Engineer: The target is a DUF427 domain-containing protein from Actinomycetes.

Target sequence: MRDGYVVTWHGREYDAAPDGENVRIYAPEPGDGFEEARPGRYVRVLEPGEFGDLVYVRTTCSWRGEPFIVLAEADSWLRLEYTGGRAPVAHGLGLEEFDFGVYQGWAPAHEVTDLYEHRV

Starting minibinder sequence: NEDRDKLLALLNLSFYDFRRMMKMEIDALEDKGTEESKEEIEEVKEIYEEVAAVFREMLQELEQ

The predicted pose of the binder on its target:
């Protein structure tokens, strides 16, 4: 599951971020001109013409009959953020409130349905 | 009404996208690690707080 910007370079998709007219791409390994920005985080800046479309990706799903965004995956668990907008529902599901109206929690991946990757 | 529920869902999604974009901006500035980028991070955080307050007000108004 992906969340954020993605770009195609040399036939592969990379997590990306805009950098003016350029694009930064990220890899977990060195090589191919990637330089270490932080331990385990390798970055390469691509110029216009070197990359395909820059796309914003968001993954949505259903859990317990309610709509969510998938924030992350760890083993067989998904980190979800509630998008139904109903605070009593979020409380009834046992979600944590991280900010006003922002409810998140972990759900077993096998309980999640309707996983759908939106390209915006 | 179903229109209110649709607006709440749209606001939650828009707020998520905004928070995501701000986090990506801060991550990029942290990758630079310069004194100038540290000042830019603080400016981004100020913008975040101003816009987030607007989102919170809209959510509160719709929830009553």

Analyst: All structures and outcomes here are computed predictions, untested by experiment.

Engineer: What happens with alanine in place of the binder's Asp17?

Analyst: This mutant is predicted to bind worse than the starting design, which remains the reference. Asp17, on helix 1, forms a salt bridge with the target's Arg58 and a hydrogen bond with its Tyr56. Alanine's methyl group can do neither. That may explain the drop, but the mutant's binding geometry is too uncertain to confirm it.

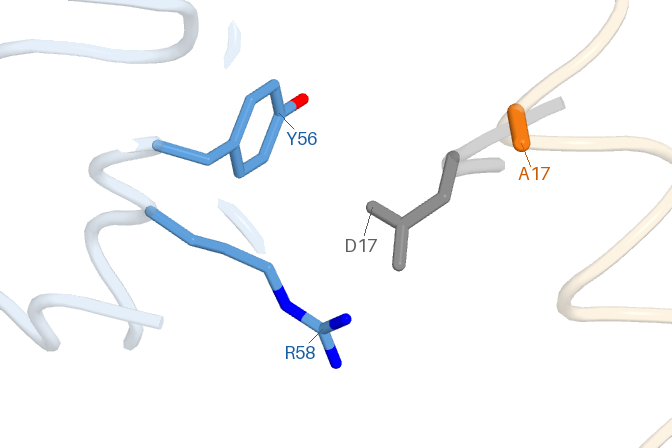
Alanine in place of binder Asp17, with the old side chain in gray, the new one in orange, and target residues Tyr56 and Arg58 in blue. Only one of the repeated predictions is pictured each time, with dashes for its possible hydrogen bonds; the text follows the consensus of the predictions, so the two can differ.

Engineer: And asparagine in place of Leu13, on the same helix?

Analyst: The calculation disfavors it. Leu13 rests against the target's Arg58 and Ile69. Asparagine cannot be placed reliably, so I can only infer that a polar amide is a poor substitute for hydrocarbon against those side chains.

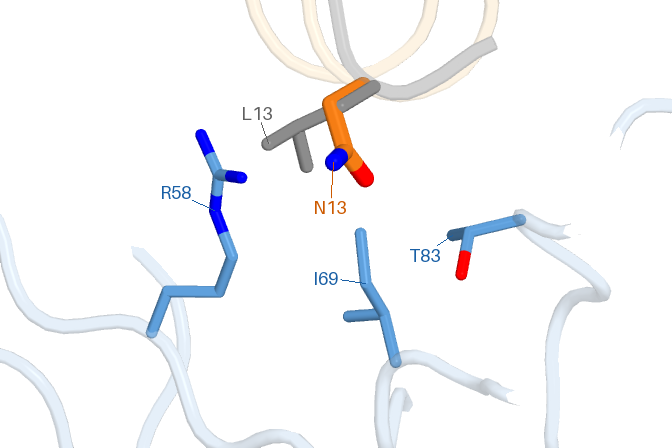
Asparagine in place of binder Leu13, with target residues Arg58, Ile69 and Thr83.

Engineer: What about phenylalanine in place of Tyr16?

Analyst: The predicted effect is neutral, so tyrosine stays. From helix 1, Tyr16 hydrogen-bonds to the target's Asp3 and lies against its Ile69 and Leu71. Phenylalanine keeps the hydrophobic contacts and touches target Glu81 instead of Asp3. Elsewhere, binder Leu13 loses touch with target Arg58, and binder Asp17 loses its hydrogen bond to target Tyr56. The hydroxyl at position 16 appears dispensable.

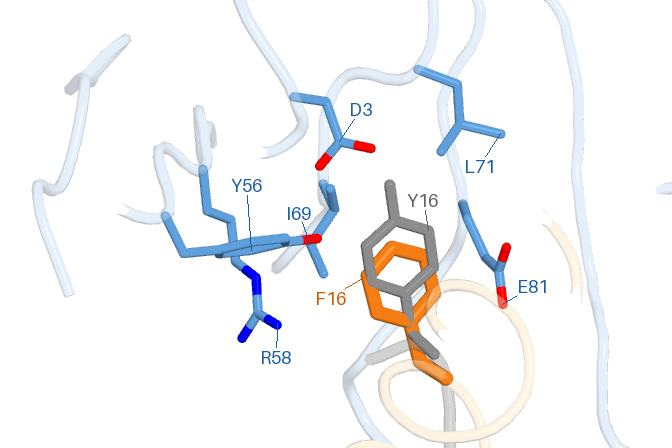
Phenylalanine in place of binder Tyr16, with target residues including Asp3, Ile69, Leu71 and Glu81.

Engineer: On helix 2, how does arginine in place of Leu59 fare?

Analyst: It is predicted to bind about as well as the reference, and leucine is retained. Leu59 only grazes the target's Phe100, whereas arginine hydrogen-bonds to that residue's backbone and contacts the neighboring Gly101. The cost of taking a charged group partly out of water may offset those gains.

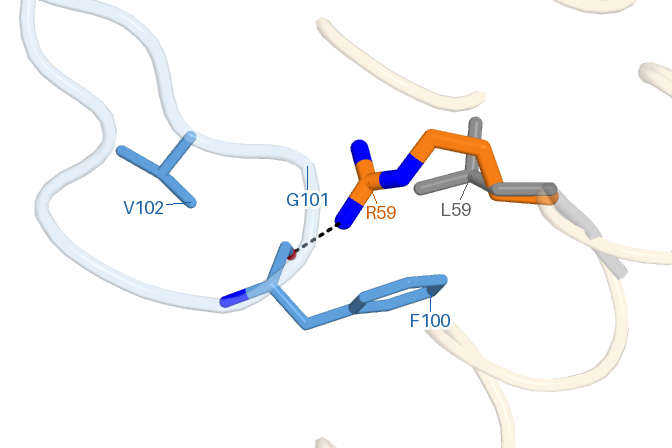
Arginine in place of binder Leu59, with target residues Phe100, Gly101 and Val102.

Engineer: What does lysine in place of Arg20 do?

Analyst: The modelled interface improves, and this mutant becomes the reference. Either side chain reaches from helix 1 to form a salt bridge with the target's Asp3 and a hydrogen bond to its backbone. Lysine also lies against target Tyr56, which loses its hydrogen bond to binder Asp17, while binder Asp31 gains packing against target Arg41. Perhaps the slimmer lysine supplies the same charge with an easier fit.

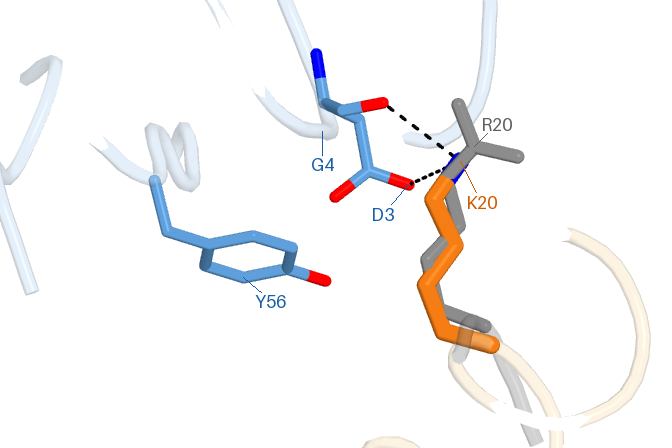
Lysine in place of binder Arg20, with target residues Asp3, Gly4 and Tyr56.

Engineer: With Lys20 carried forward, what about tryptophan in place of Tyr16?

Analyst: That mutation is computed to be unfavorable. Like tyrosine, tryptophan hydrogen-bonds to the target's Asp3 and covers its Ile69 and Leu71. It also presses against Asp3, while binder Lys20 stops doing so. Since phenylalanine is tolerated, a single ring seems sufficient, and the larger indole may crowd its neighbor.

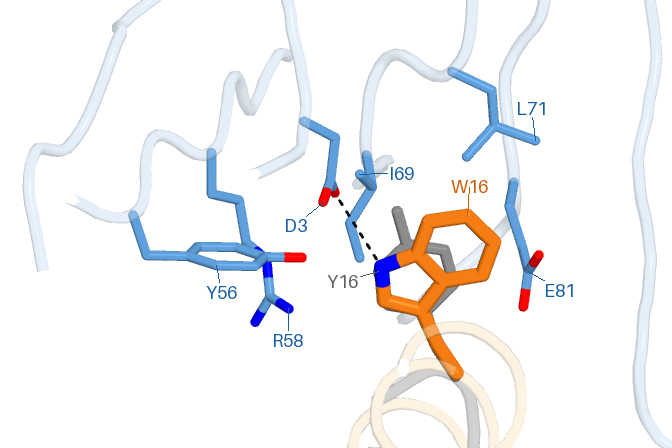
Tryptophan in place of binder Tyr16, with target residues including Asp3, Ile69 and Leu71.

Engineer: How does histidine in place of Asn12 compare?

Analyst: Its predicted effect is negative. In the reference, Asn12 on helix 1 hydrogen-bonds to the backbone of the target's Gly101. Histidine preserves that bond and adds packing against target Gly85 and Gly101, but binder Asp5 loses contact with target Arg86. The ring may be too bulky for the helix to settle against these loops.

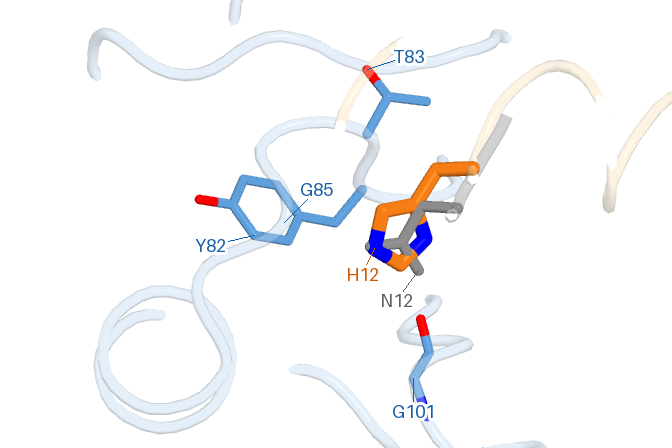
Histidine in place of binder Asn12, with target residues Tyr82, Thr83, Gly85 and Gly101.

Engineer: And serine in place of Asn12?

Analyst: This mutant is predicted to bind far better and becomes the reference. Serine trades the bond to target Gly101 for one to the backbone of target Tyr82, and nestles against the adjacent Thr83. Binder Asp5 now forms a salt bridge with target Arg86, replacing a packing contact. Binder Tyr16 also reaches target Glu81, and binder Glu63 reaches Arg86. Taken with histidine, this suggests that a small polar side chain lets the whole binder seat better.

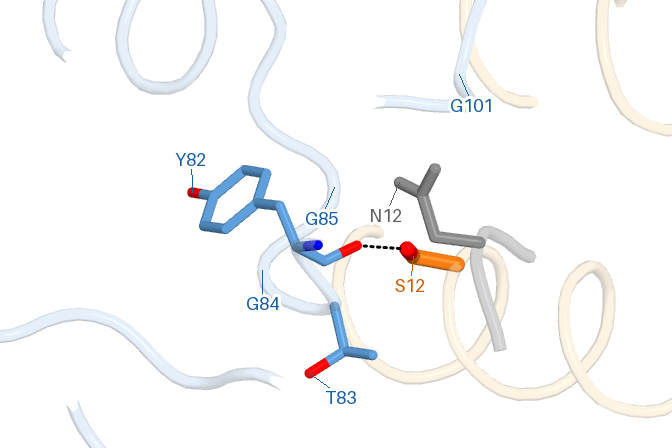
Serine in place of binder Asn12, with target residues including Tyr82, Thr83 and Gly101.

Engineer: Keeping Ser12 and Lys20, what follows from phenylalanine in place of Leu8?

Analyst: The modelled interface deteriorates. Leu8, on helix 1, sits against the target's Gly85, and phenylalanine additionally reaches its Phe100 and Gly101. However, binder Ser12 loses its bond to target Tyr82, binder Ala9 leaves target Gly84, and binder Asp5 reverts to merely touching target Arg86. The ring seems to win its extra contacts by unseating the neighboring ones.

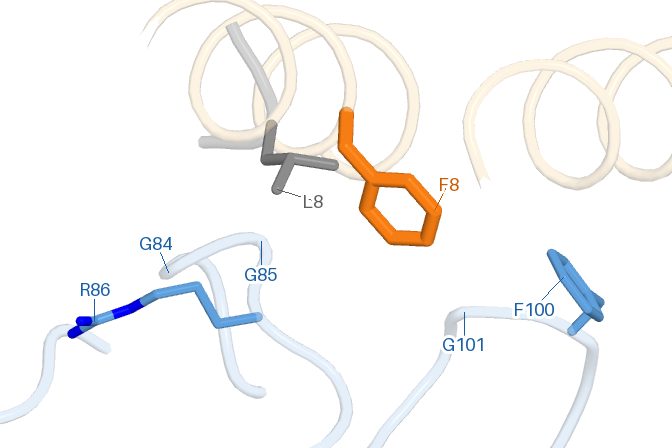
Phenylalanine in place of binder Leu8, with target residues Gly84, Gly85, Arg86, Phe100 and Gly101.

Engineer: What about valine in place of Glu63?

Analyst: It is strongly disfavored by the calculation. Glu63, near the end of helix 2, leans on the target's Arg86 and hydrogen-bonds to the backbone of its Ala87. Valine makes no lasting contact with the target, and the salt bridge from binder Asp5 to Arg86 disappears too. This loop probably calls for a side chain with both reach and a polar tip, and valine has neither.

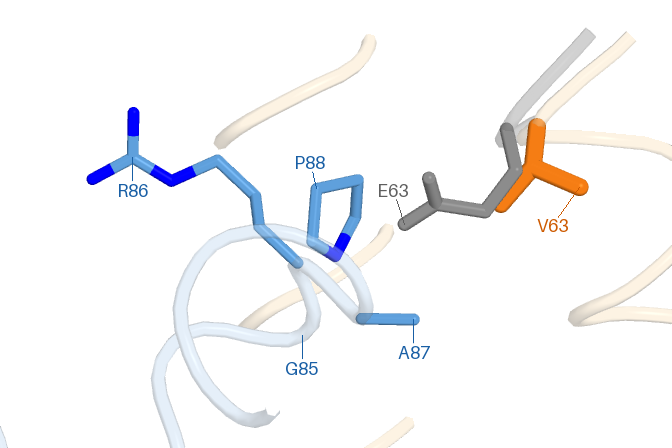
Valine in place of binder Glu63, with target residues Gly85, Arg86, Ala87 and Pro88.

Engineer: Back on helix 1, how does tyrosine in place of Asp31 do?

Analyst: The mutant is predicted to bind worse. In the reference, Asp31 forms salt bridges with the target's Arg24, Arg38 and Arg41 and a hydrogen bond with its Tyr26. Tyrosine offers only packing, against target Arg24, Ala37 and Val43, and binder Glu30 also loses its salt bridge to Arg38. An aromatic ring apparently cannot replace a negative charge amid these arginines.

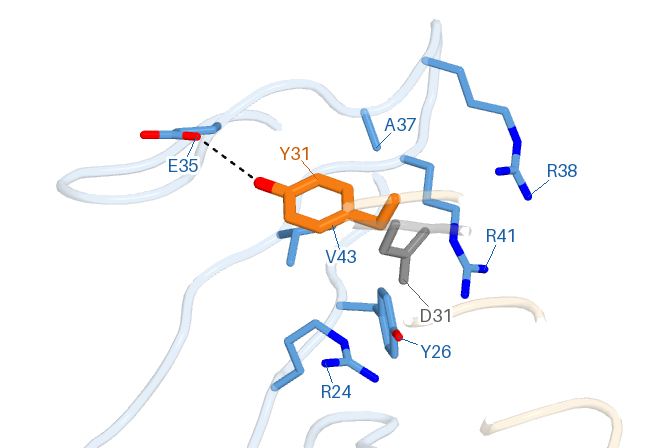
Tyrosine in place of binder Asp31, with target residues including Arg24, Tyr26, Ala37, Arg38, Arg41 and Val43.

Engineer: And aspartate in place of Met24?

Analyst: The calculation disfavors this mutation. Met24, on helix 1, lies against the target's Tyr5, whereas aspartate finds no stable partner. The salt bridges from binder Lys20 to target Asp3 and from binder Asp31 to target Arg38 are also lost. A flexible, nonpolar chain likely suits the tyrosine ring better than a short carboxylate that prefers water.

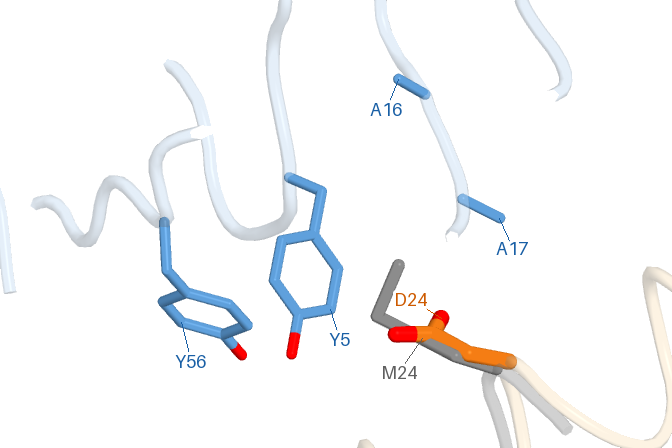
Aspartate in place of binder Met24, with target residues Tyr5, Ala16, Ala17 and Tyr56.

Engineer: What is the effect of arginine in place of Glu30?

Analyst: It is computed to be unfavorable. Glu30, on helix 1, lies alongside the target's Arg38 and forms a salt bridge with it. Arginine has no persistent target contact. Reversing the charge presumably turns attraction into repulsion at this basic patch.

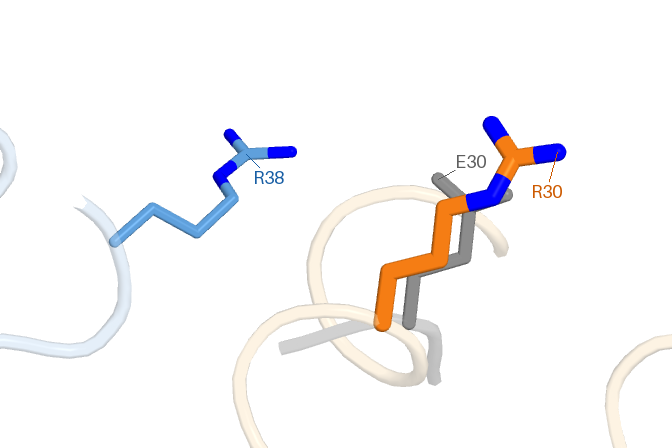
Arginine in place of binder Glu30, with target residue Arg38.

Engineer: How about glutamine in place of Glu63?

Analyst: The predicted effect is positive, so Gln63 joins Ser12 and Lys20 in the reference. Glutamine gives up glutamate's contact with the target's Arg86 but keeps the backbone hydrogen bond to its Ala87. It adds another to the backbone of target Gly85 and fits against target Ala87 and Phe100. An amide can donate as well as accept hydrogen bonds, which plausibly suits exposed loop backbone better than a carboxylate does.

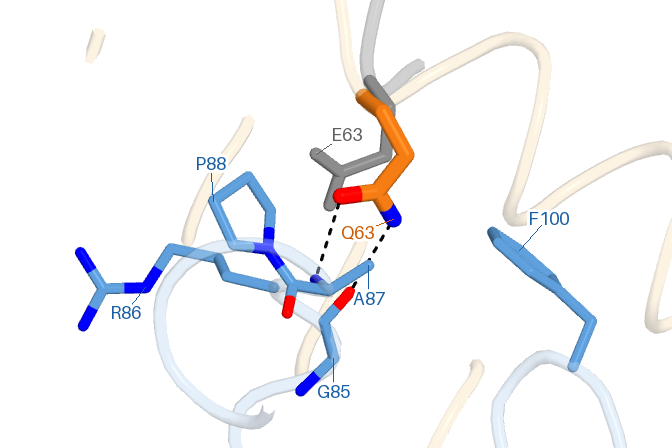
Glutamine in place of binder Glu63, with target residues including Gly85, Arg86, Ala87 and Phe100.

Engineer: What happens with lysine in place of Arg56?

Analyst: The calculation favors neither over the other, so arginine stays. From helix 2, both form a salt bridge with the target's Asp99 and contact its Phe100. Lysine lacks arginine's packing against Asp99, and binder Leu59 slips off Phe100, but keeping the charge pair seems to be enough.

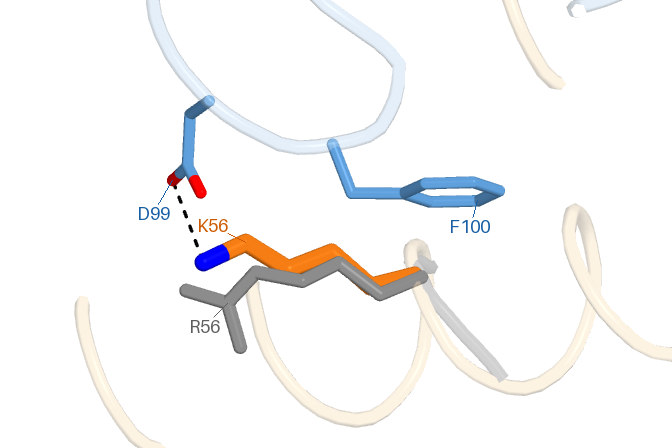
Lysine in place of binder Arg56, with target residues Asp99 and Phe100.

Engineer: And histidine in place of Arg56?

Analyst: Here the modelled interface deteriorates. Histidine still touches the target's Phe100 but makes no salt bridge with its Asp99. The backbone hydrogen bond between binder Ala9 and target Gly84 also goes. Histidine is shorter and mostly uncharged, so the comparison with lysine points to a need for a long, positive side chain.

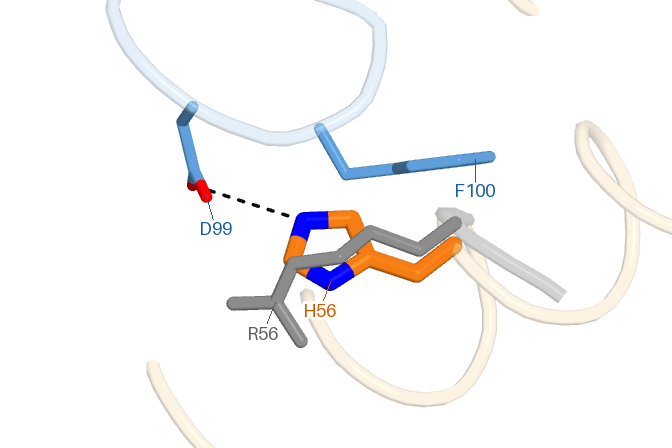
Histidine in place of binder Arg56, with target residues Asp99 and Phe100.

Engineer: What about isoleucine in place of Leu59?

Analyst: It is predicted to bind worse, and leucine stays. Both touch the target's Phe100, so that contact does not explain the difference. Elsewhere, binder Asp5 loses its salt bridge to target Arg86, and binder Ala9 and Gln63 lose their hydrogen bonds to target Gly84 and Gly85, respectively. Unlike leucine or the tolerated arginine, isoleucine branches next to the backbone, which might shift how the helices meet that loop.

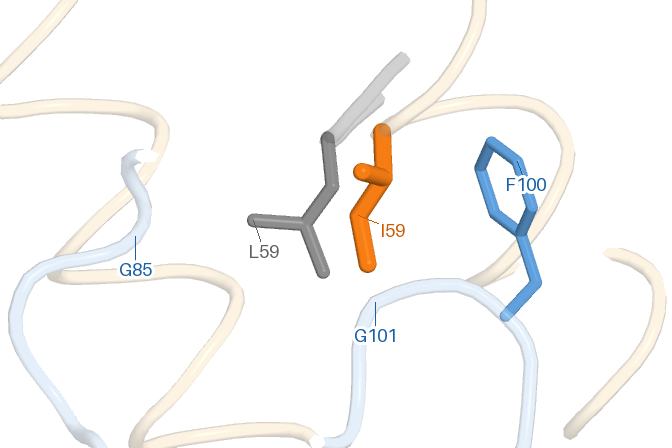
Isoleucine in place of binder Leu59, with target residues Gly85, Phe100 and Gly101.

Engineer: Which design ranks highest overall?

Analyst: The one with serine in place of Asn12, lysine in place of Arg20 and glutamine in place of Glu63. It is predicted to bind far better than the starting design, and its interface is modelled with confidence.

Its sequence is: NEDRDKLLALLSLSFYDFRKMMKMEIDALEDKGTEESKEEIEEVKEIYEEVAAVFREMLQELQQ

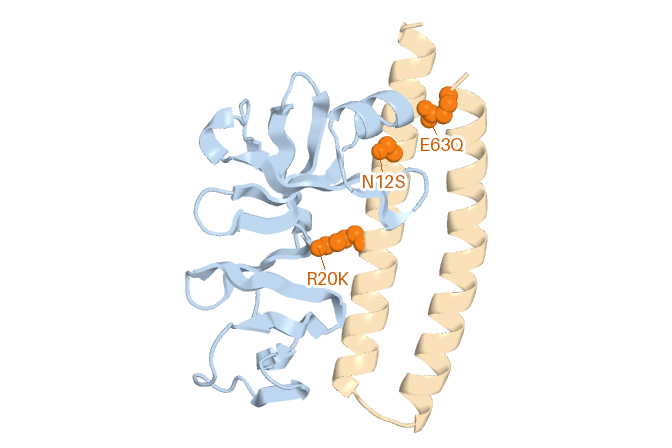
The whole final complex, with the target in pale blue, the binder in pale orange, and the binder's Ser12, Lys20 and Gln63 side chains as orange spheres.

Engineer: So what does this target want from a binder?

Analyst: The predictions favor a close, hydrogen-bonded fit to the target's backbone from Tyr82 to Ala87. On the binder, that means a small polar serine at 12 and a long neutral amide at 63, supported by Ala9 against target Gly84 and Asp5 paired with target Arg86.

They also favor complementary charges: acidic binder residues at 17 for target Arg58 and at 30 and 31 for the patch around target Arg38 and Arg41, lysine at 20 for target Asp3, and arginine or lysine at 56 for target Asp99. The favored packing comes from the binder's leucines at 8, 13 and 59, a single aromatic ring at 16 over target Ile69 and Leu71, and methionine at 24 against target Tyr5.

The calculations disfavor removing or reversing the charges at binder positions 17, 30, 31 and 56, placing short polar residues at 13 or 24, and using isoleucine at 59 or, especially, valine at 63. They also disfavor extra bulk at 8, 12 and 16, where larger side chains gain contacts of their own while their neighbors lose theirs.